User: What is the target, and where does the binder sit?

Advisor: The target is a class I SAM-dependent methyltransferase from Weeksellaceae. The site is a hydrophobic patch spanning helices and strands, bordered by charged side chains and loops. All structures and outcomes here are computed, and none has been checked by experiment.

User: The target sequence is: MINPAFQDSGKIEKWTDLGCGKGLYTNALAEILPGGSEIYSIDKDNQTLPIVNPEIKTEFIQHDFSKDLPVHIENLDGILMANSLQYILDKEQLLRNLKLKMKSKGRFVIIEYDTQRANSWVPYPINFIELKELFAKLGYPKIEKIARRKSVYQNNVMFTAVAEY

The starting minibinder, 87 residues long, is: DEDDEEDEALLAELQKEDEKILKELKKQDKKGEKPRQPLLTEVQDPNSPNYKPKKAAIKGKFDAQEAKLTMTRVERYRERKEREEQQ

The predicted pose of the binder on its target:
């Protein structure tokens, strides 16, 4: 049965949350997308994601996104990577592959620690300046840091960046 | 940024609640034979051997609120870009 509040298919968006974990960012994303939108939530580990907004179609897929994406994931309006790009050594190659899955007006949303110092939790850090340079190579010169916060658990600053073509 | 400061203030209030709960738990353990409570960072990490579900639930609220604040910023960004396209 379709939820009565679900009504605007012309603005429906398709997103993926790469490295979704327990789904905190999947759930938060679901609260801002138009009803009927879709989120593909991907993690290499098996996860059970609670359904918090029934107007949003959320699908969990156990998959290693560092290799590829499932073939049915294409024409994305957005790619969300919350503290997951930090696990990828060859970030440029990954992002080039992901770009092929996006609509021309699609957006990357990246959350990372603004540091170059690796540790056991963050093996391949990327700060905002490096991220900006990386996206410029990919043809995304429009990158904006839309939020920054001090980490409560570490003496590092986190940033949220949006890159669009 | 003023929004960053507002977000940090809200998260700091959640952190104060964590500290109050830790203090209350220490009082409750005072009479028992239980070992001393581990540090907050040790009990909130689900991969830590000292993981405590009650304290992990508090961390879950903090992390959930942080994700909501972050995605609210993404929503505002999208709304601003939509307005610019209509100009």
């Amino acid at each position: 049965m379709i939820n009565p509040a679900f009504q605007d298919s012309g603005k429906i968006e398709k997103w993926t949350d790469l490295g979704c974990g327990k789904g905190l960012y999947t759930n938060a994303l679901a609260e801002i997308l138009p009803g009927g939108s879709e989120i593909y939530s991907i993690d290499k580990d098996n996860q059970t994601l609670p359904i918090v907004n029934p107007e949003i179609k959320t699908e969990f897929i156990q998959h290693d996104f560092s290799k590829d994406l499932p073939v049915h994931i294409e024409n994305l309006d957005g790619i969300l990577m919350a503290n997951s790009l930090q696990y990828i050594l060859d970030k440029e190659q990954l992002l080039r592959n992901l770009k092929l899955k996006m609509k021309s007006k699609g957006r990357f949303v990246i959350i990372e620690y603004d540091t170059q110092r690796a540790n056991s939790w963050v093996p391949y850090p990327i700060n905002f300046i490096e991220l900006k340079e990386l996206f410029a190579k990919l043809g995304y010169p429009k990158i904006e840091k839309i939020a920054r916060r001090k980490s409560v658990y570490q003496n590092n600053v986190m940033f949220t960046a949006v890159a669009e073509y | 940024d003023e929004d960053d400061e507002e977000d940090e203030a809200l998260l700091a209030e959640l952190q104060k609640e964590d500290e109050k709960i830790l203090k209350e738990l220490k009082k409750q353990d005072k009479k028992g034979e239980k070992p001393r409570q581990p540090l907050l960072t040790e009990v909130q990490d689900p991969n830590s051997p000292n993981y405590k579900p009650k304290k992990a639930a508090i961390k879950g609220k903090f992390d959930a609120q942080e994700a909501k604040l972050t995605m609210t910023r993404v929503e505002r960004y999208r709304e601003r870009k939509e307005r610019e396209e209509q100009q």

With this as the parent, what happens with lysine in place of Phe62 and valine in place of Thr70, both in binder helix 3?

Advisor: The mutant is predicted to impair binding. Phe62 rests against target Val152 and Tyr153, which lysine only grazes. Valine keeps threonine's contacts with target Tyr25, Ile111 and Thr160 but lacks the hydroxyl for its hydrogen bond to Arg149. The binder also shifts, and either replacement could be responsible.

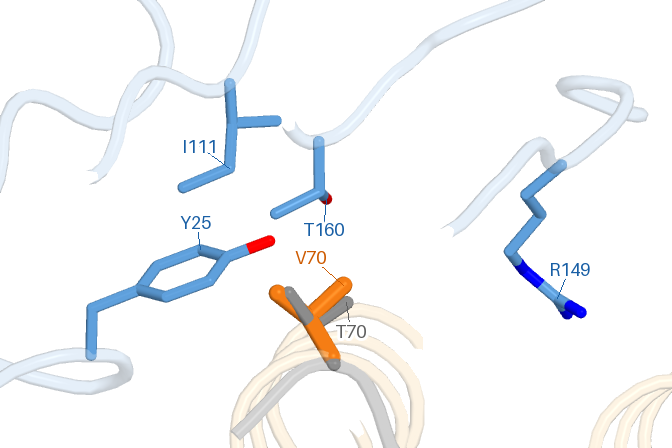
Valine in place of Thr70 near target Tyr25, Ile111, Arg149 and Thr160, with the old side chain gray, the new one orange and target residues blue. Only one of the repeated predictions is pictured each time, with dashes for its possible hydrogen bonds; the discussion ignores those that don't recur across predictions.

User: What about alanine in place of Asp45, in a loop, and valine in place of Tyr77, in helix 3?

Advisor: Predicted affinity decreases sharply. Asp45 touches target Trp121, while Tyr77 lies across target Arg107, Glu144, Ile146 and Val162 and hydrogen-bonds to Glu164. The mutant cannot be placed reliably. Valine is probably too short to span that surface, though the loop replacement may contribute.

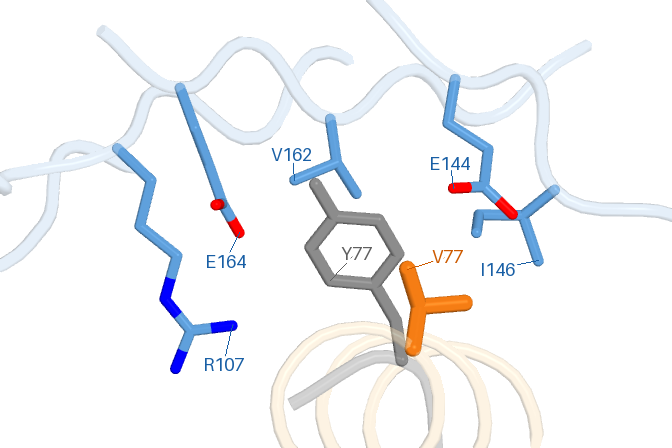
Valine in place of Tyr77, with target Arg107, Glu144, Ile146, Val162 and Glu164.

User: And arginine in place of Leu69 with phenylalanine in place of Arg73, in helix 3?

Advisor: This pair comes out behind in the prediction. Leu69 only brushes target Arg149, and arginine brings a like charge close to it. Phenylalanine preserves the contact Arg73 makes with target Ile146 and Ala147 but loses the hydrogen bond to the Ile146 backbone. The binder shifts, and its Asp7 loses a salt bridge to target Arg149.

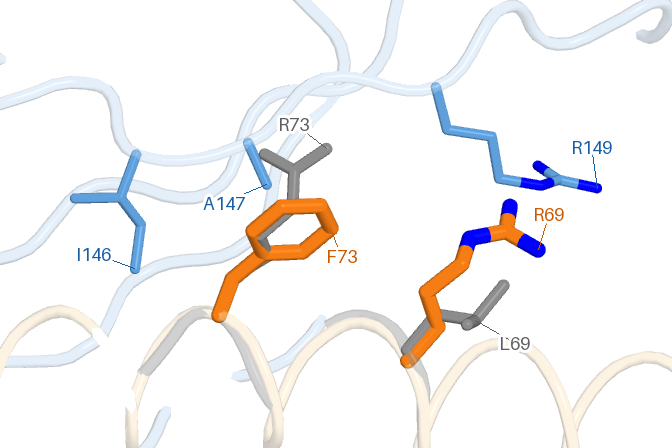
Phenylalanine in place of Arg73 and arginine in place of Leu69, with target Ile146, Ala147 and Arg149.

User: How does tyrosine in place of Gln15, in helix 1, fare with glycine in place of Asp63, in helix 3?

Advisor: The calculation disfavors it. Gln15 lies against target Val152, whereas tyrosine merely skims target Arg149 in a shifted pose, and binder Phe62 also leaves Val152. Position 63 has little contact either way, but glycine may loosen its helix.

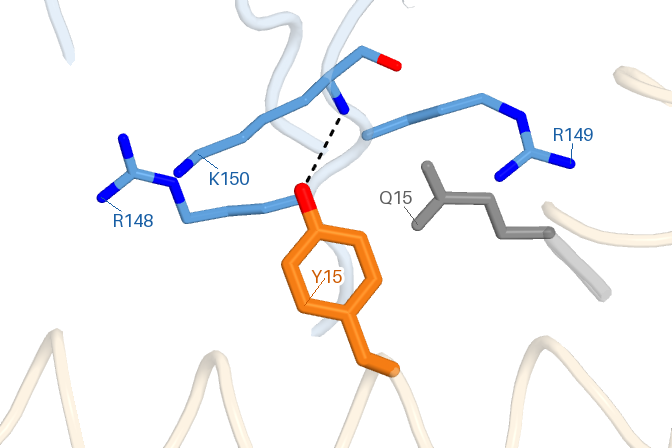
Tyrosine in place of Gln15 near target Arg148, Arg149 and Lys150, with the parent overlaid on the new pose.

User: What does lysine in place of Glu75, in helix 3, do?

Advisor: Predicted affinity is essentially unchanged, so the parent stays. Both side chains lean on target Ile32, presumably through their hydrocarbon stems. As the binder shifts, its Glu66 gains a salt bridge to target Arg148 and its Asp7 loses the one to Arg149.

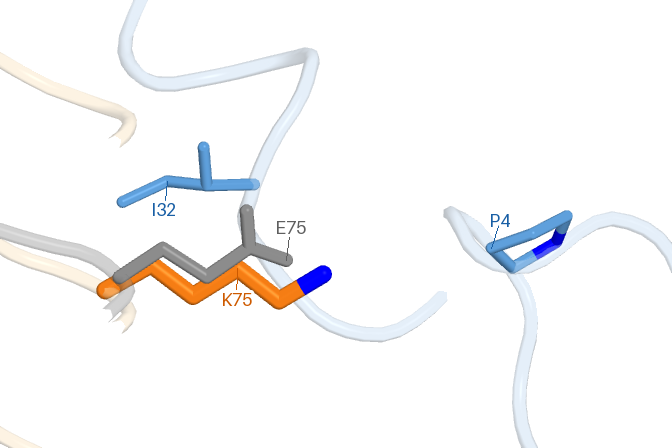
Lysine in place of Glu75, with target Pro4 and Ile32.

User: And aspartate in place of Pro46, in a loop?

Advisor: That is predicted to impair binding severely, with no dependable bound arrangement. Pro46 has no lasting contact with the target, so contacts do not explain this. Its rigid ring may help shape the binder's loop.

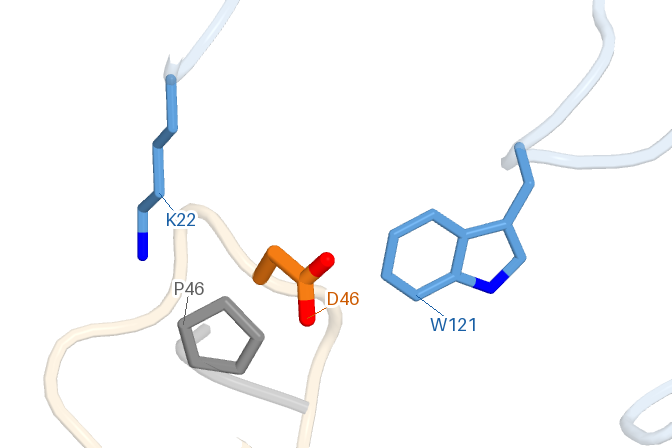
Aspartate in place of Pro46, overlaid on the parent's pose, with target Lys22 and Trp121.

User: What about glycine in place of Leu69 and aspartate in place of Glu75?

Advisor: The mutant falls far behind in the prediction. In the parent, Leu69 hardly reaches target Arg149 and Glu75 meets target Ile32; the mutant's position is too uncertain to assign contacts. Glycine and aspartate are both poor helix formers, so helix 3 may be destabilized.

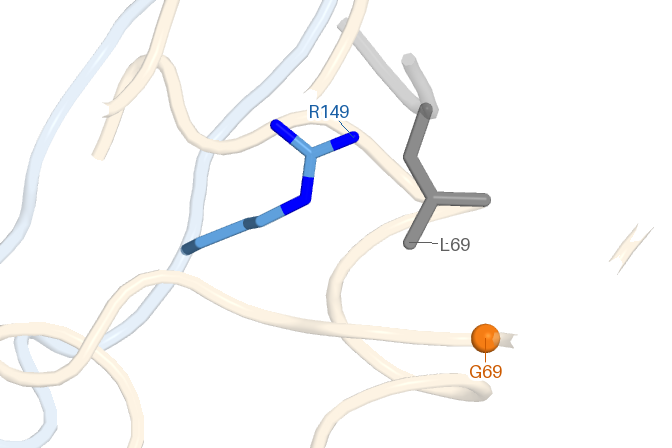
Glycine in place of Leu69, overlaid on the parent's pose, with target Arg149.

User: And lysine in place of Glu8, in helix 1, with asparagine in place of Phe62?

Advisor: Predicted affinity decreases. Glu8 hydrogen-bonds to the backbone of target Lys150, and Phe62 covers target Val152 and Tyr153, but neither new side chain holds a contact. Both mutants with a polar residue at 62 lose ground, suggesting that this target loop prefers a nonpolar partner, although neither isolates the position.

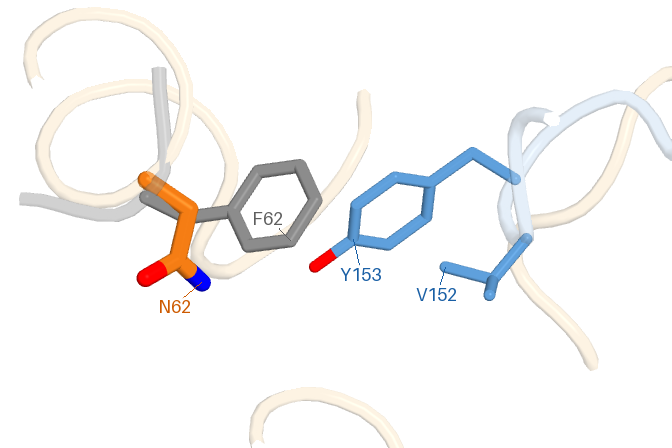
Asparagine in place of Phe62, with target Val152 and Tyr153.

User: What happens with glutamine in place of Pro38, in helix 2?

Advisor: It is predicted to improve binding, and this mutant becomes the parent. Proline makes no consistent contact, whereas glutamine reaches target Trp121. Binder Asp18 now meets target Val152, and binder Arg36 hydrogen-bonds to that residue's backbone, although the Asp7 salt bridge and Phe62's contact with Val152 are lost. Removing proline may also let helix 2 settle differently.

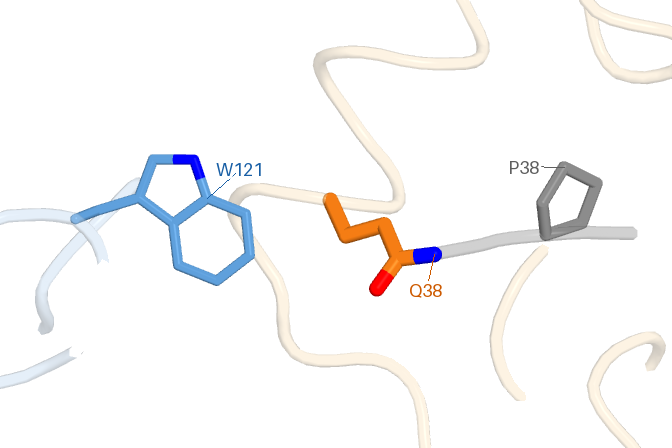
Glutamine in place of Pro38 near target Trp121, with the previous parent overlaid on the new pose.

User: How about lysine in place of Arg36, in the same helix?

Advisor: The prediction is about level, and the parent keeps arginine. Lysine loses the hydrogen bond to the backbone of target Val152, which suggests that bond is dispensable. Binder Leu14 takes over from Asp18 against Val152.

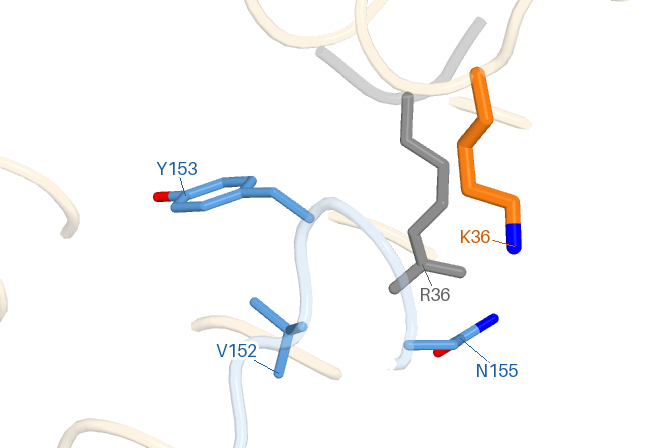
Lysine in place of Arg36, with target Val152, Tyr153 and Asn155.

User: And leucine in place of Asp63?

Advisor: The calculation has no clear preference, so aspartate stays. In this parent Asp63 touches target Leu24, while leucine meets target Val152. Binder Phe62 returns to Val152, but binder Arg36 loses its hydrogen bond there, so gains and losses may cancel.

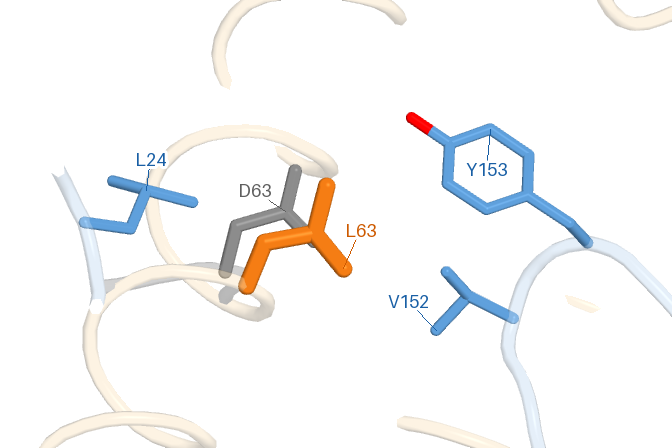
Leucine in place of Asp63, with target Leu24, Val152 and Tyr153.

User: What does tryptophan in place of Glu66, in helix 3, do?

Advisor: Predicted affinity stays about the same, and the replacement is not kept. Glu66 rests on target Arg149. Tryptophan also reaches target Ile111, Ala147, Arg148 and Met158 and hydrogen-bonds to Tyr25. However, binder Thr70 loses target Ile111 and binder Met71 loses target Tyr25, so the bulky ring seems to gain contact at its neighbors' expense.

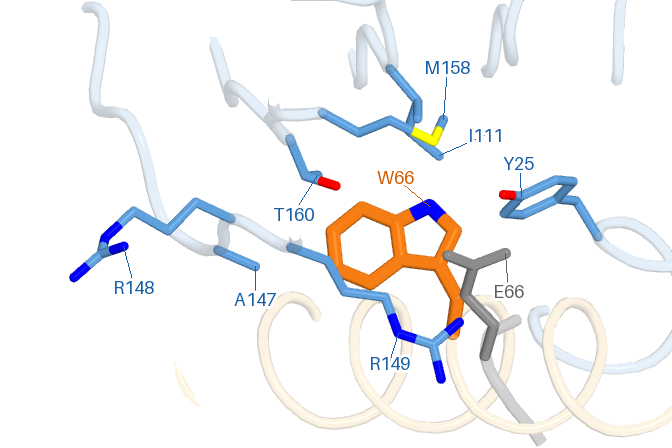
Tryptophan in place of Glu66, with target Tyr25, Ile111, Ala147, Arg148, Arg149 and Met158.

User: What about phenylalanine in place of Gln15 and arginine in place of Tyr77?

Advisor: The mutant roughly ties in the prediction, leaving the parent unchanged. Phenylalanine trades a hydrogen bond to the backbone of target Lys150 for packing along Lys150, Ser151 and Val152. Arginine retains tyrosine's contacts with target Ile146 and Val162 and forms salt bridges with Glu144 and Glu164. Unlike valine, it appears long enough to stand in for tyrosine.

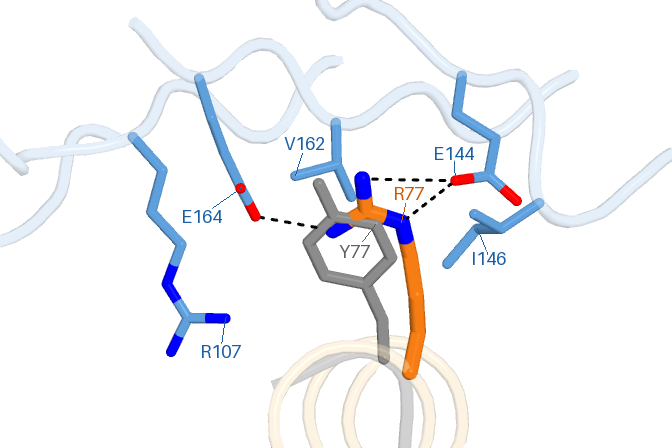
Arginine in place of Tyr77, with target Arg107, Glu144, Ile146, Val162 and Glu164.

User: And leucine in place of Asp18, in helix 1, with lysine in place of Glu75?

Advisor: Predicted affinity increases greatly, and both replacements enter the parent. Leucine gives target Val152 a hydrophobic neighbor instead of a carboxylate, and binder Phe62 rejoins it there. Lysine, like glutamate, lies against target Ile32. Since that lysine alone is neutral in the starting design, leucine is the likelier cause, though it is never tested alone.

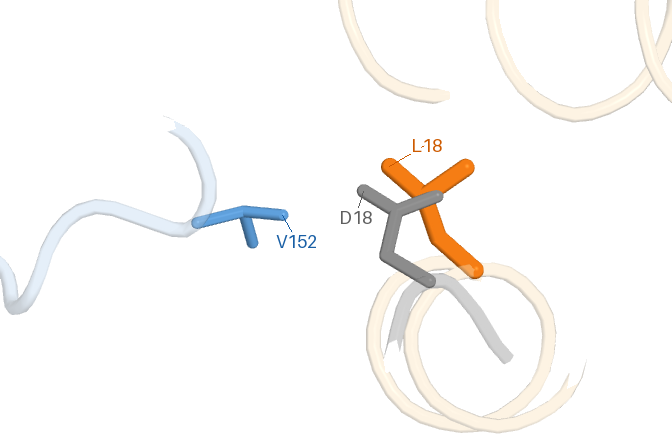
Leucine in place of Asp18, with target Val152.

User: How do isoleucine in place of Lys59 and proline in place of Ala67 fare in helix 3?

Advisor: They make little difference to predicted binding, and neither is kept. Lys59 lies against target Tyr153 and hydrogen-bonds to it. Isoleucine scarcely reaches it, but binder Gln44 supplies a hydrogen bond instead. Proline keeps alanine's contacts with target Leu24 and Tyr25 and seems tolerated despite its tendency to disrupt helices.

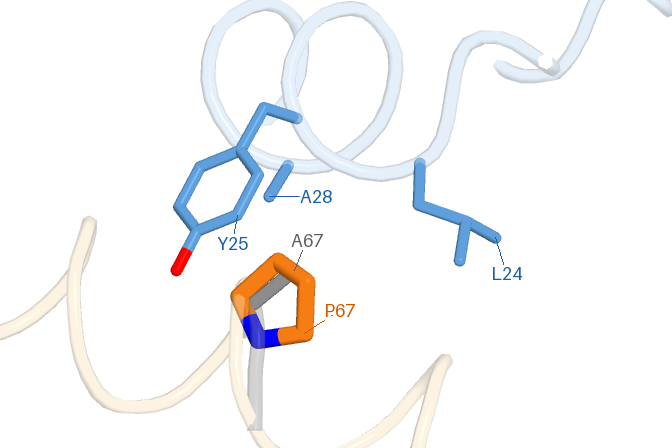
Proline in place of Ala67, with target Leu24, Tyr25 and Ala28.

User: And valine in place of Leu18 with leucine in place of Lys59?

Advisor: The calculation favors this mutant, which becomes the parent. Valine maintains the contact with target Val152, while leucine gives up lysine's hydrogen bond and most of its contact with target Tyr153. The benefit may come from binder helix 2: its Arg36 meets target Gln154, its Leu40 meets Val152, and its Gln37 forms a backbone-to-backbone hydrogen bond with Tyr153. Neither replacement can be credited separately.

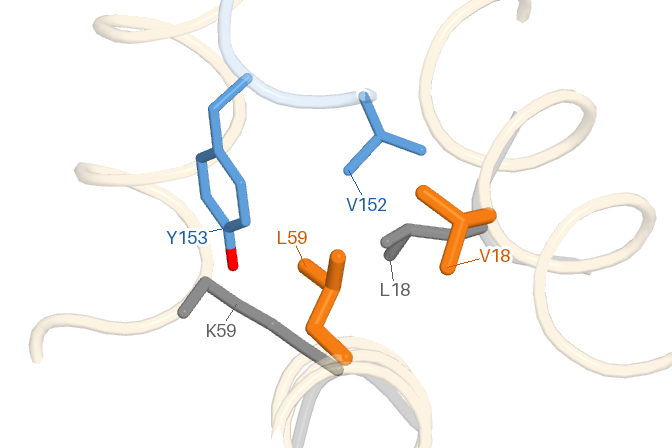
Valine in place of Leu18 and leucine in place of Lys59, with target Val152 and Tyr153.

User: Which design ranks highest overall?

Advisor: That mutant does, far ahead of the start in the prediction. It carries Val18, Gln38, Leu59 and Lys75, and its sequence is: DEDDEEDEALLAELQKEVEKILKELKKQDKKGEKPRQQLLTEVQDPNSPNYKPKKAAILGKFDAQEAKLTMTRVKRYRERKEREEQQ

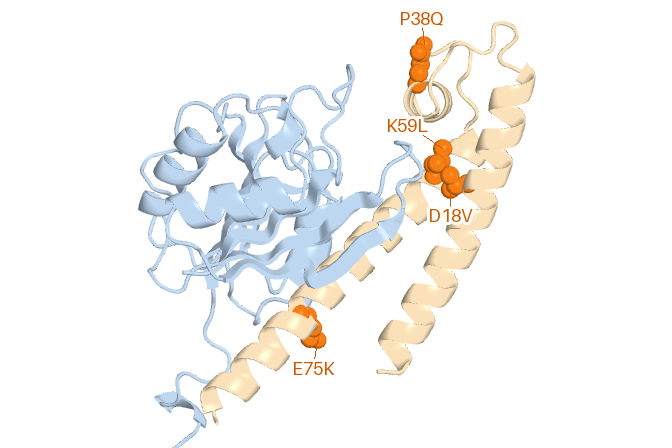
The whole final complex, with the target pale blue, the binder pale orange and side chains that differ from the start as orange spheres.

User: What does this target want from a binder?

Advisor: The predictions favor a helix that lays small or nonpolar side chains, here Ala67, Thr70, Met71 and Val74, on the patch around target Tyr25, Ile32 and Ile111. Binder position 77 suits a long side chain with a polar tip, such as tyrosine or arginine, while binder Arg78 and Arg80 pair with target Glu13 and Glu144. At the target loops, they favor glutamine at binder position 38 against Trp121, and hydrophobic residues at 18, 40 and 62 around Val152.

The calculation disfavors aspartate in place of Pro46. With less certainty, because the replacements come in pairs, it also disfavors glycine in helix 3, polar residues at 62, a short side chain at 77 and added positive charge beside target Arg149. Extra bulk at binder position 66 brings more contact but no predicted gain.